# Side-chain swaps in a minibinder against a GntR family regulator

The starting design is a 75-residue helical minibinder that rests its second and third helices on a mostly helical surface of the target, a GntR family transcriptional regulator from Propionibacteriales.

Target sequence: MTPRTGREAAYQHLRNALLTDPSMVGTFIDEATLAKRIGVSRTPVREALLLLSAQGLVQLIPNRGAFVPALSAEEVHHIMQARSVIEVWAAREAMRNLAVPLDRMHAILERQRTLPGDCPAADFIAVDREFHTELVAAGRNPVITQMYEAVRVRHVVIGVAALAQDPDDRRQVLAEHEAIVDALASGDEAAVEHALRAHLMRTVTRHARG

Starting design: DEDDEEEIEEAIDIIEEHLEEAKEESGDDSGSHLSSFELFNVFLKAYEEFSENHYDFDLEEFLELFSSAYKKFIK

Predicted structure:
Amino acid sequence: MTPRTGREAAYQHLRNALLTDPSMVGTFIDEATLAKRIGVSRTPVREALLLLSAQGLVQLIPNRGAFVPALSAEEVHHIMQARSVIEVWAAREAMRNLAVPLDRMHAILERQRTLPGDCPAADFIAVDREFHTELVAAGRNPVITQMYEAVRVRHVVIGVAALAQDPDDRRQVLAEHEAIVDALASGDEAAVEHALRAHLMRTVTRHARG
Amino acid sequence: DEDDEEEIEEAIDIIEEHLEEAKEESGDDSGSHLSSFELFNVFLKAYEEFSENHYDFDLEEFLELFSSAYKKFIK
């Protein structure tokens, strides 16, 4: 995607960095260095930071600058609860409408499984996010999909941080995704709810070890 | 059932109140549309307020009520 303005370029760069680089957590963003790196003035960087602050991804601290906060354990729980509600709802809707995207979810899971074992956590989580987004989209409710975008942003931050703690967690995630697909294929709504909630709770547990 | 209808009407009233509050806070006059983050926060706030007296209300049903209310809100 080609940015149309300096603000768009700064916003996309910062958003991607915040989503993919856990070392930014607990730091202040250096506006001058970022502006030079992107090739823009400092004004569009500040405008992008305002947008990110409105999204809760940075905190603007008077006389200090833009701070990248860590998510609290309570915030992680709330985000994962919201994921659970939305993803279970979408699964049930797709099942009831005979529209579960099994072939596409299988393909996404296979891509995730074949990623190199030493790939960056961000690459693994990008495919992870596709897996869950495909399911949510199958619920075919644009309001819920729009709301889920705010959840998806934090999903990547939580997921990348969680996988930095224990490399073996990737194998567990793949098994959890396989259990979700198997449950969807079975047509058993209770089994699907169980598989989704278990997966999301294990994500909370993996994150809390950090 | 009349108790269920009252509960649903209370949920809708609370949702609409939070949607209006969020619209006023955004300062954006591009109509009733909210950003994804604003919409997510409205959902959480509305549910938190509603659930104070409705602990056993199905959260998925609340999600559907929220979705329907927002669709009407942005028309």

All structures and outcomes here are computed, and none is confirmed by experiment.

On binder helix 2, Phe37 lies against target Ala54, Gln55, Gly56 and Arg154, while binder Leu39, Phe40 and Phe43 gather around target Met147. Helix 3 covers target Val85, Trp89, Val143 and Ile144. Each candidate carries swaps in the binder and is compared with the reference, the best design so far.

## 1. p.Glu64Phe

The reading on p.Glu64Phe is a large loss in predicted affinity. Binder Glu64 rests on target Trp89 and hydrogen bonds to it, whereas phenylalanine finds no lasting contact. That bond appears to outweigh any repulsion from target Glu93 nearby.

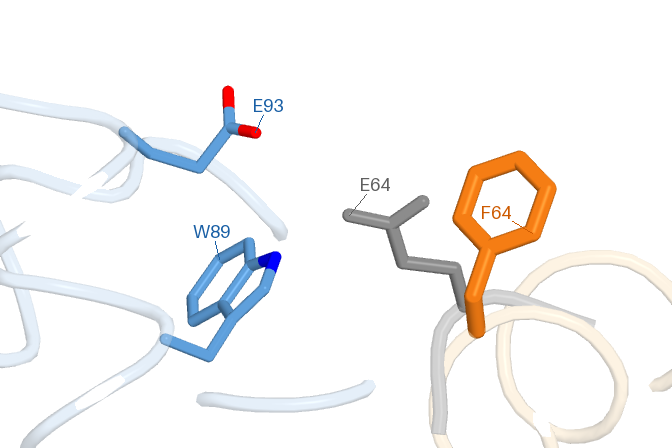
The p.Glu64Phe swap, old side chain gray and new orange, with target Trp89 and Glu93 in blue. Throughout, dashed lines are the polar contacts of just the one model drawn; the discussion ignores those that don't recur across predictions.

## 2. p.Phe43Met

Variant p.Phe43Met gives a steep drop in predicted affinity. Binder Phe43 lies against target Met147, and with methionine the complex cannot be modelled reliably. A flexible chain may be a poor substitute for the broad, rigid ring.

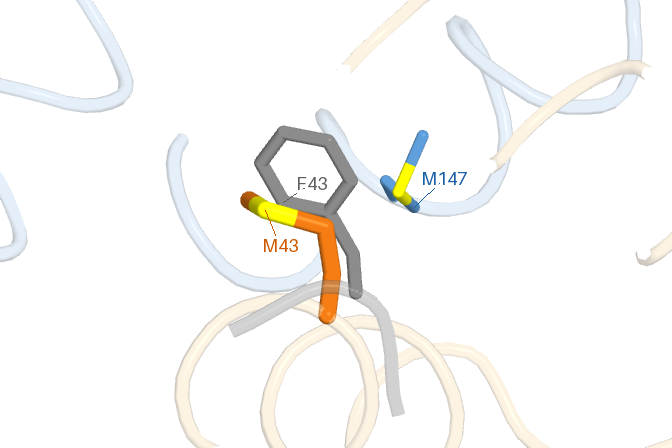
The p.Phe43Met swap beside target Met147.

## 3. p.Leu44Ile

In the p.Leu44Ile variant, modelled recognition of the target is better. On helix 2, Leu44 has no stable partner, but isoleucine meets target His78, perhaps because it branches nearer the backbone. Binder Glu48 also gains a hydrogen bond to that histidine, while approaching the like charge of target Glu74. This candidate becomes the reference.

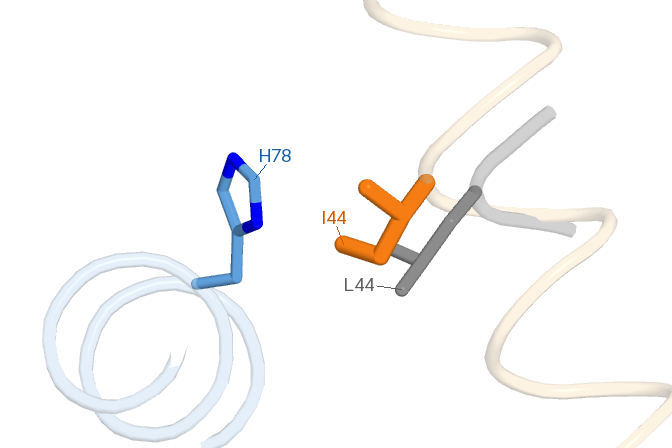
The p.Leu44Ile swap beside target His78.

## 4. p.Phe40Ile and p.Tyr70His

In this binder, p.Phe40Ile with p.Tyr70His sharply reduces predicted binding. Binder Phe40 spans target Ile79, Ala82, Met147, Ala150 and Val151, and binder Tyr70 covers target Val143. The candidate has no dependable placement. Either smaller side chain could leave nonpolar surface uncovered.

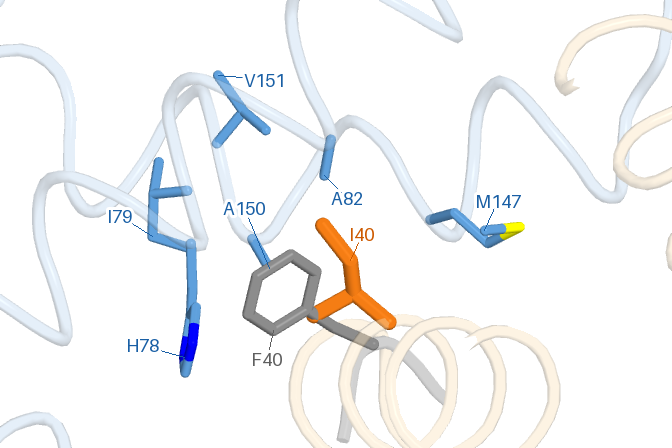
The p.Phe40Ile swap among target Ile79, Ala82, Met147 and Val151.

## 5. p.Glu64Tyr

The p.Glu64Tyr variant is expected to leave the binder far less able to bind. Tyrosine loses the hydrogen bond and packing with target Trp89. Binder Ser36 and Ile44 also lose touch with target Glu149 and His78, respectively. Neither aromatic residue tried seems able to replace the carboxylate.

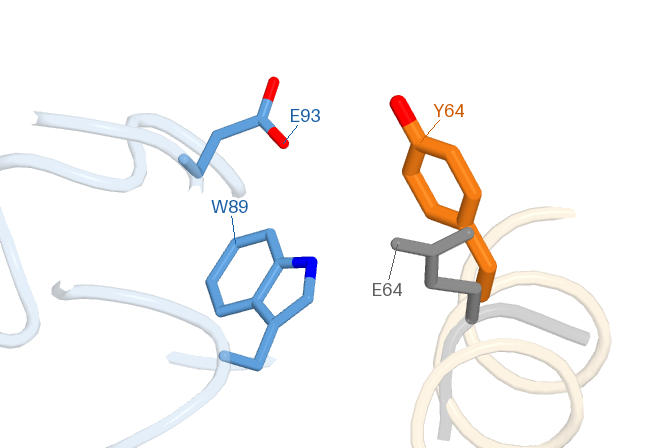
The p.Glu64Tyr swap near target Trp89 and Glu93.

## 6. p.Phe37Trp and p.Leu63His

For p.Phe37Trp with p.Leu63His, the prediction is a large loss of affinity. Binder Phe37 occupies the patch around target Gly56, and binder Leu63 nestles among target Val85, Ile86, Trp89 and Ile144. No reliable complex emerges after the swaps. A polar histidine in nonpolar surroundings, the bulk of tryptophan, or both could be responsible.

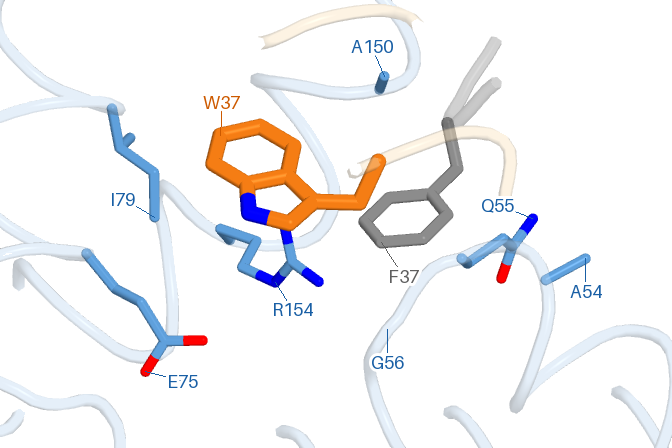
The p.Phe37Trp swap near target Ala54, Gln55, Gly56 and Arg154.

## 7. p.Phe43Glu and p.Tyr47Arg

Combining p.Phe43Glu and p.Tyr47Arg gives much lower predicted affinity. In the reference, binder Phe43 covers target Met147, while binder Tyr47 only grazes target Gln81. The candidate's placement is uncertain. A charge facing methionine is a plausible cause, although the arginine may contribute.

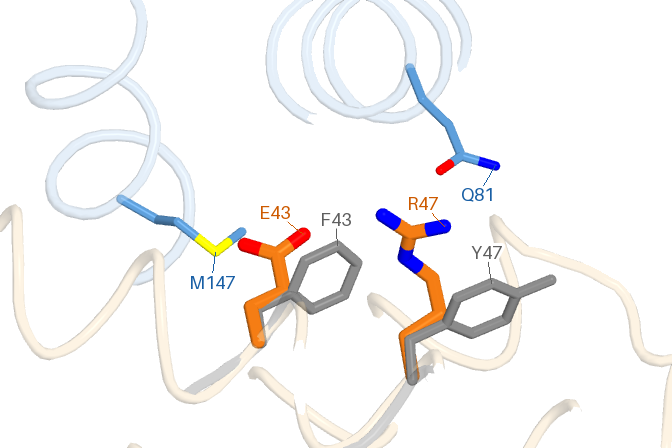
The p.Phe43Glu and p.Tyr47Arg swaps, laid onto the earlier design's pose, with target Gln81 and Met147.

## 8. p.Ser51Lys and p.Ser67Ala

With p.Ser51Lys and p.Ser67Ala, computed recognition of the target improves. On helix 2, Lys51 brushes target Gln81, where serine had no regular contact. On helix 3, Ala67 gives up a hydrogen bond to target Asn141 but stays against target Val143 and Ile144. Alanine may suit those nonpolar neighbours, and both new residues favor helices more than serine does, so neither takes sole credit. Both enter the reference.

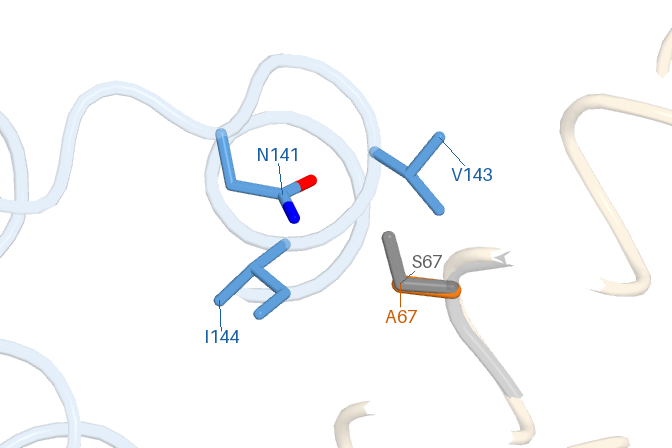
The p.Ser67Ala swap beside target Asn141, Val143 and Ile144.

## 9. p.Phe37Ser and p.Glu60Asp

In this binder, p.Phe37Ser with p.Glu60Asp reduces predicted binding. Ser37 only skims target Gln55 and Ala150, and binder Phe40 loses contact with target His78. On helix 3, Asp60 preserves glutamate's contact with target Trp89 and its salt bridge to target Arg92, so the missing ring is the likelier cause.

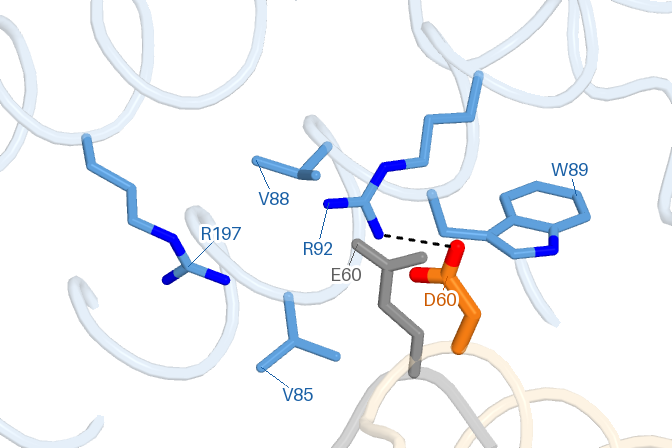
The p.Glu60Asp swap near target Trp89 and Arg92.

## 10. p.Phe40Leu and p.Glu60Asp

Together, p.Phe40Leu and p.Glu60Asp are expected to leave the binder about as able to bind as before. Leu40 retains target Met147, Ala150 and Val151 but no longer reaches target His78, Ile79 or Ala82. Binder Asp60 holds the salt bridge. The remaining nonpolar packing apparently suffices, and the reference is unchanged.

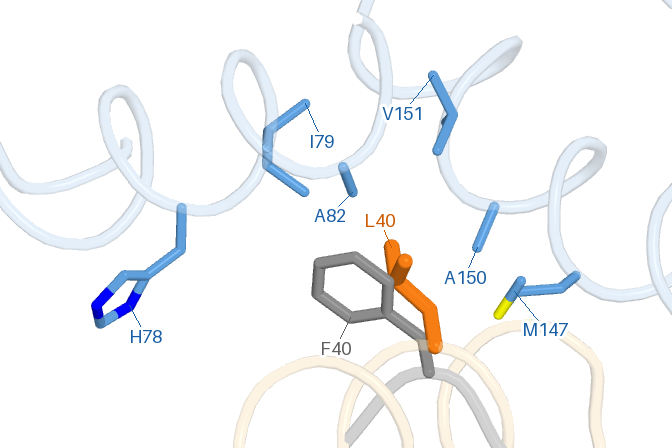
The p.Phe40Leu swap among target His78, Met147, Ala150 and Val151.

## 11. p.Leu19Phe and p.Phe37Ser

The reading on p.Leu19Phe with p.Phe37Ser is a loss in predicted affinity. Position 19, on binder helix 1, makes no persistent target contact with either side chain. Serine trades the ring's packing against target Gln55, Gly56 and Arg154 for glancing contacts, which again implicates binder position 37.

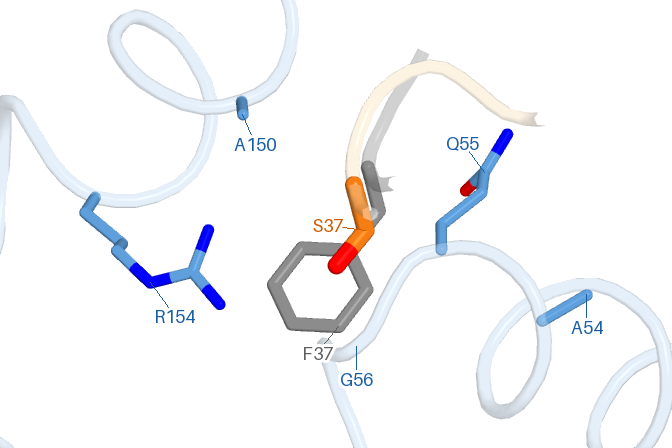
The p.Phe37Ser swap near target Gln55, Gly56 and Arg154.

## 12. p.Phe40Glu

Variant p.Phe40Glu brings a large fall in predicted affinity. The binder's ring spans a mostly hydrophobic surface that includes target Ile79 and Val151, and glutamate yields no trustworthy arrangement. Since leucine is tolerated here, the cost of burying a charge is a likely reason.

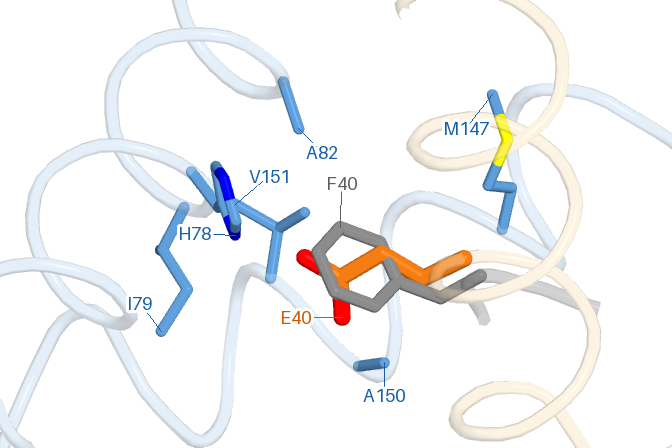
The p.Phe40Glu swap among target Ile79, Ala82, Met147 and Val151.

## 13. p.Leu34Phe and p.Leu39Gly

With p.Leu34Phe and p.Leu39Gly, modelled recognition is far poorer. Binder Leu34, in a loop, hydrogen bonds through its backbone to target Gln146, and binder Leu39 rests on target Gln146 and Met147. The candidate cannot be placed with confidence. Glycine removes a side chain and may loosen helix 2, but its effect is not isolated.

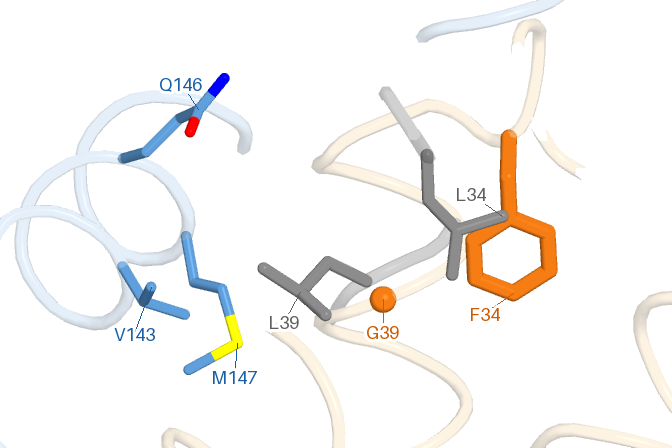
The p.Leu39Gly and p.Leu34Phe swaps near target Val143, Gln146 and Met147.

## 14. p.Phe37Thr and p.Leu39Tyr

In this binder, p.Phe37Thr with p.Leu39Tyr greatly weakens predicted binding. The original residues meet the target around Arg154 and Met147, respectively, and the new pair gives no clear binding mode. Threonine may underfill the first site, while tyrosine may crowd the second.

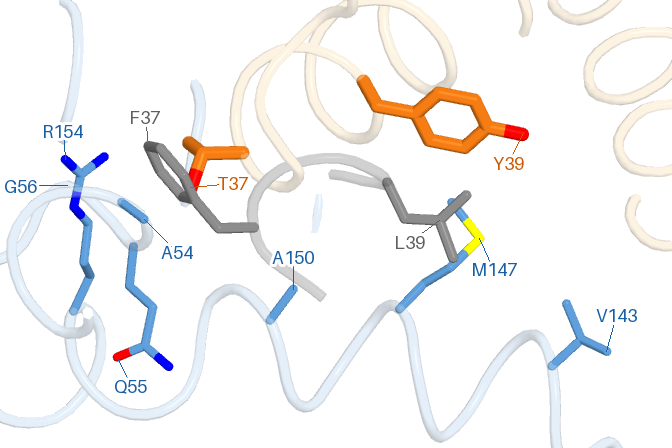
The p.Phe37Thr and p.Leu39Tyr swaps near target Gln55, Met147 and Arg154.

## 15. p.Glu60Asp

Alone, p.Glu60Asp is expected to leave binding about the same, and it is not carried forward. The shorter acid still touches target Trp89 and pairs with target Arg92. This supports attributing the loss in candidate 9 mainly to p.Phe37Ser.

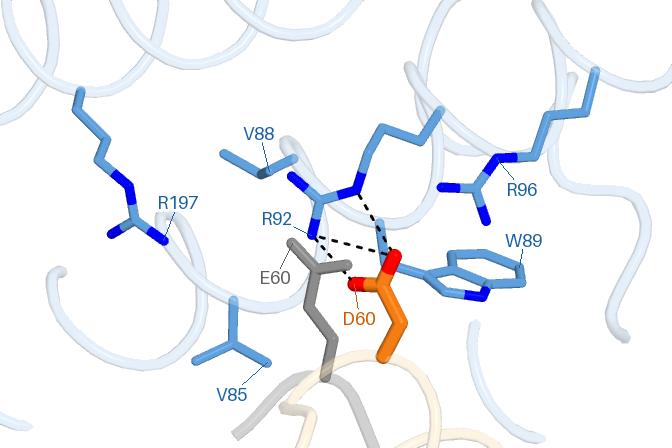
The p.Glu60Asp swap with target Val88, Trp89 and Arg92.

## 16. p.Tyr70Arg

For p.Tyr70Arg, the prediction is a large loss of affinity. Both side chains lie against target Val143, so the contacts do not explain the result. An aromatic ring may cover valine better than a flexible, charged chain.

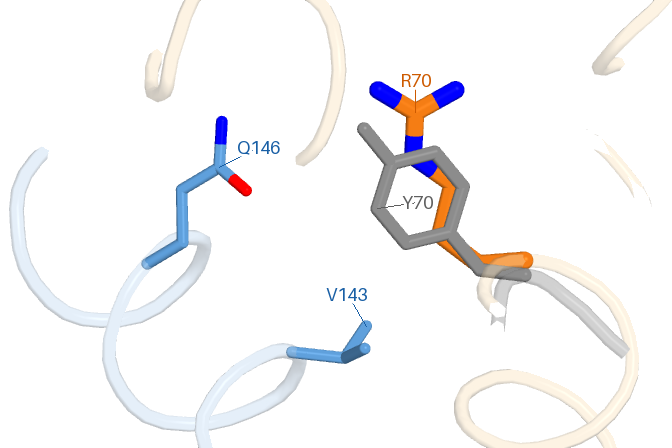
The p.Tyr70Arg swap beside target Val143 and Gln146.

## 17. p.Ile44Val and p.Phe66Tyr

Pairing p.Ile44Val with p.Phe66Tyr gives lower predicted affinity. Binder position 44 still meets target His78, and position 66 on helix 3 still meets target Met147, leaving no evident cause. Valine's smaller surface or a partly buried tyrosine hydroxyl could matter.

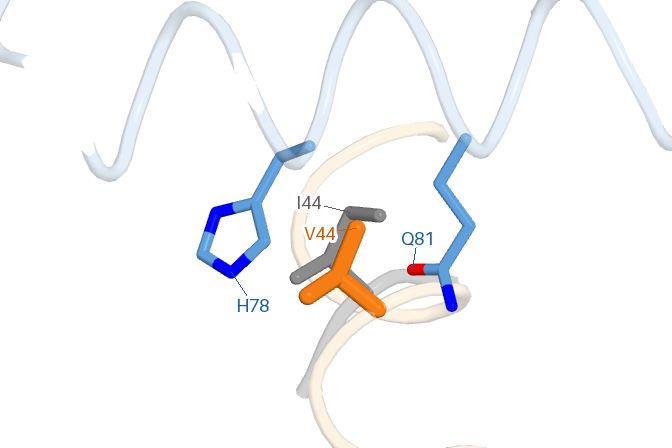
The p.Ile44Val swap beside target His78 and Gln81.

## 18. p.Ser36Gln and p.Phe37Leu

With p.Ser36Gln and p.Phe37Leu, computed recognition is much poorer. On helix 2, Gln36 still touches target Gln146 and Glu149 but lacks serine's hydrogen bond to the Gln146 backbone. Binder Leu37 only skirts the patch that phenylalanine covers. Either loss may contribute.

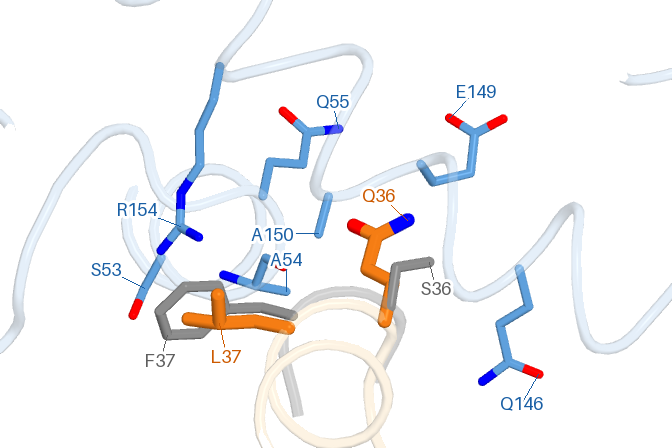
The p.Ser36Gln and p.Phe37Leu swaps near target Gln146, Glu149 and Arg154.

## The final design and what the target favors

The best design is candidate 8, which carries p.Leu44Ile, p.Ser51Lys and p.Ser67Ala. Its interface is confidently modelled, and it is predicted to bind far better than the start.

Final sequence: DEDDEEEIEEAIDIIEEHLEEAKEESGDDSGSHLSSFELFNVFIKAYEEFKENHYDFDLEEFLELFASAYKKFIK

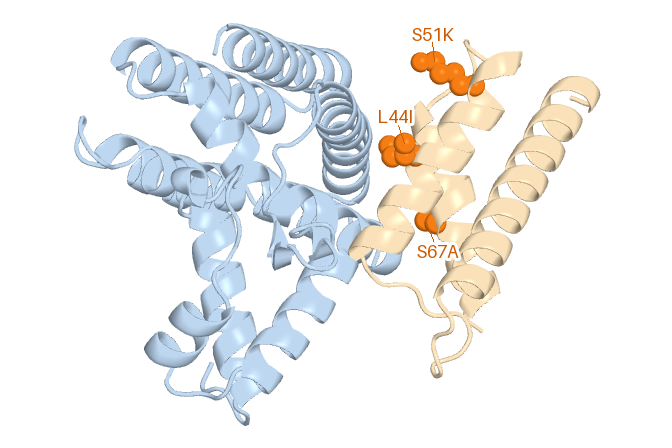
The final complex, target pale blue and binder pale orange, with side chains that differ from the start as orange spheres.

The predictions favor a hydrophobic face across binder helices 2 and 3. Phenylalanine is preferred at position 37, by target Gly56 and Arg154, and at 43, on target Met147. Binder position 40 suits phenylalanine and apparently accepts leucine. Isoleucine is favored at 44, against target His78, and tyrosine at 70, against target Val143. Binder Leu39, Leu63, Phe66, Ala67 and the peripheral Lys51 are supported only by paired swaps.

Among polar contacts, the predictions favor binder Glu64 facing target Trp89 and accept either acid at position 60 opposite target Arg92. Binder Ser36, bonded to the backbone of target Gln146, is probably worth keeping. They weigh against charges on the hydrophobic face, aromatic rings at binder position 64, and smaller side chains at 37.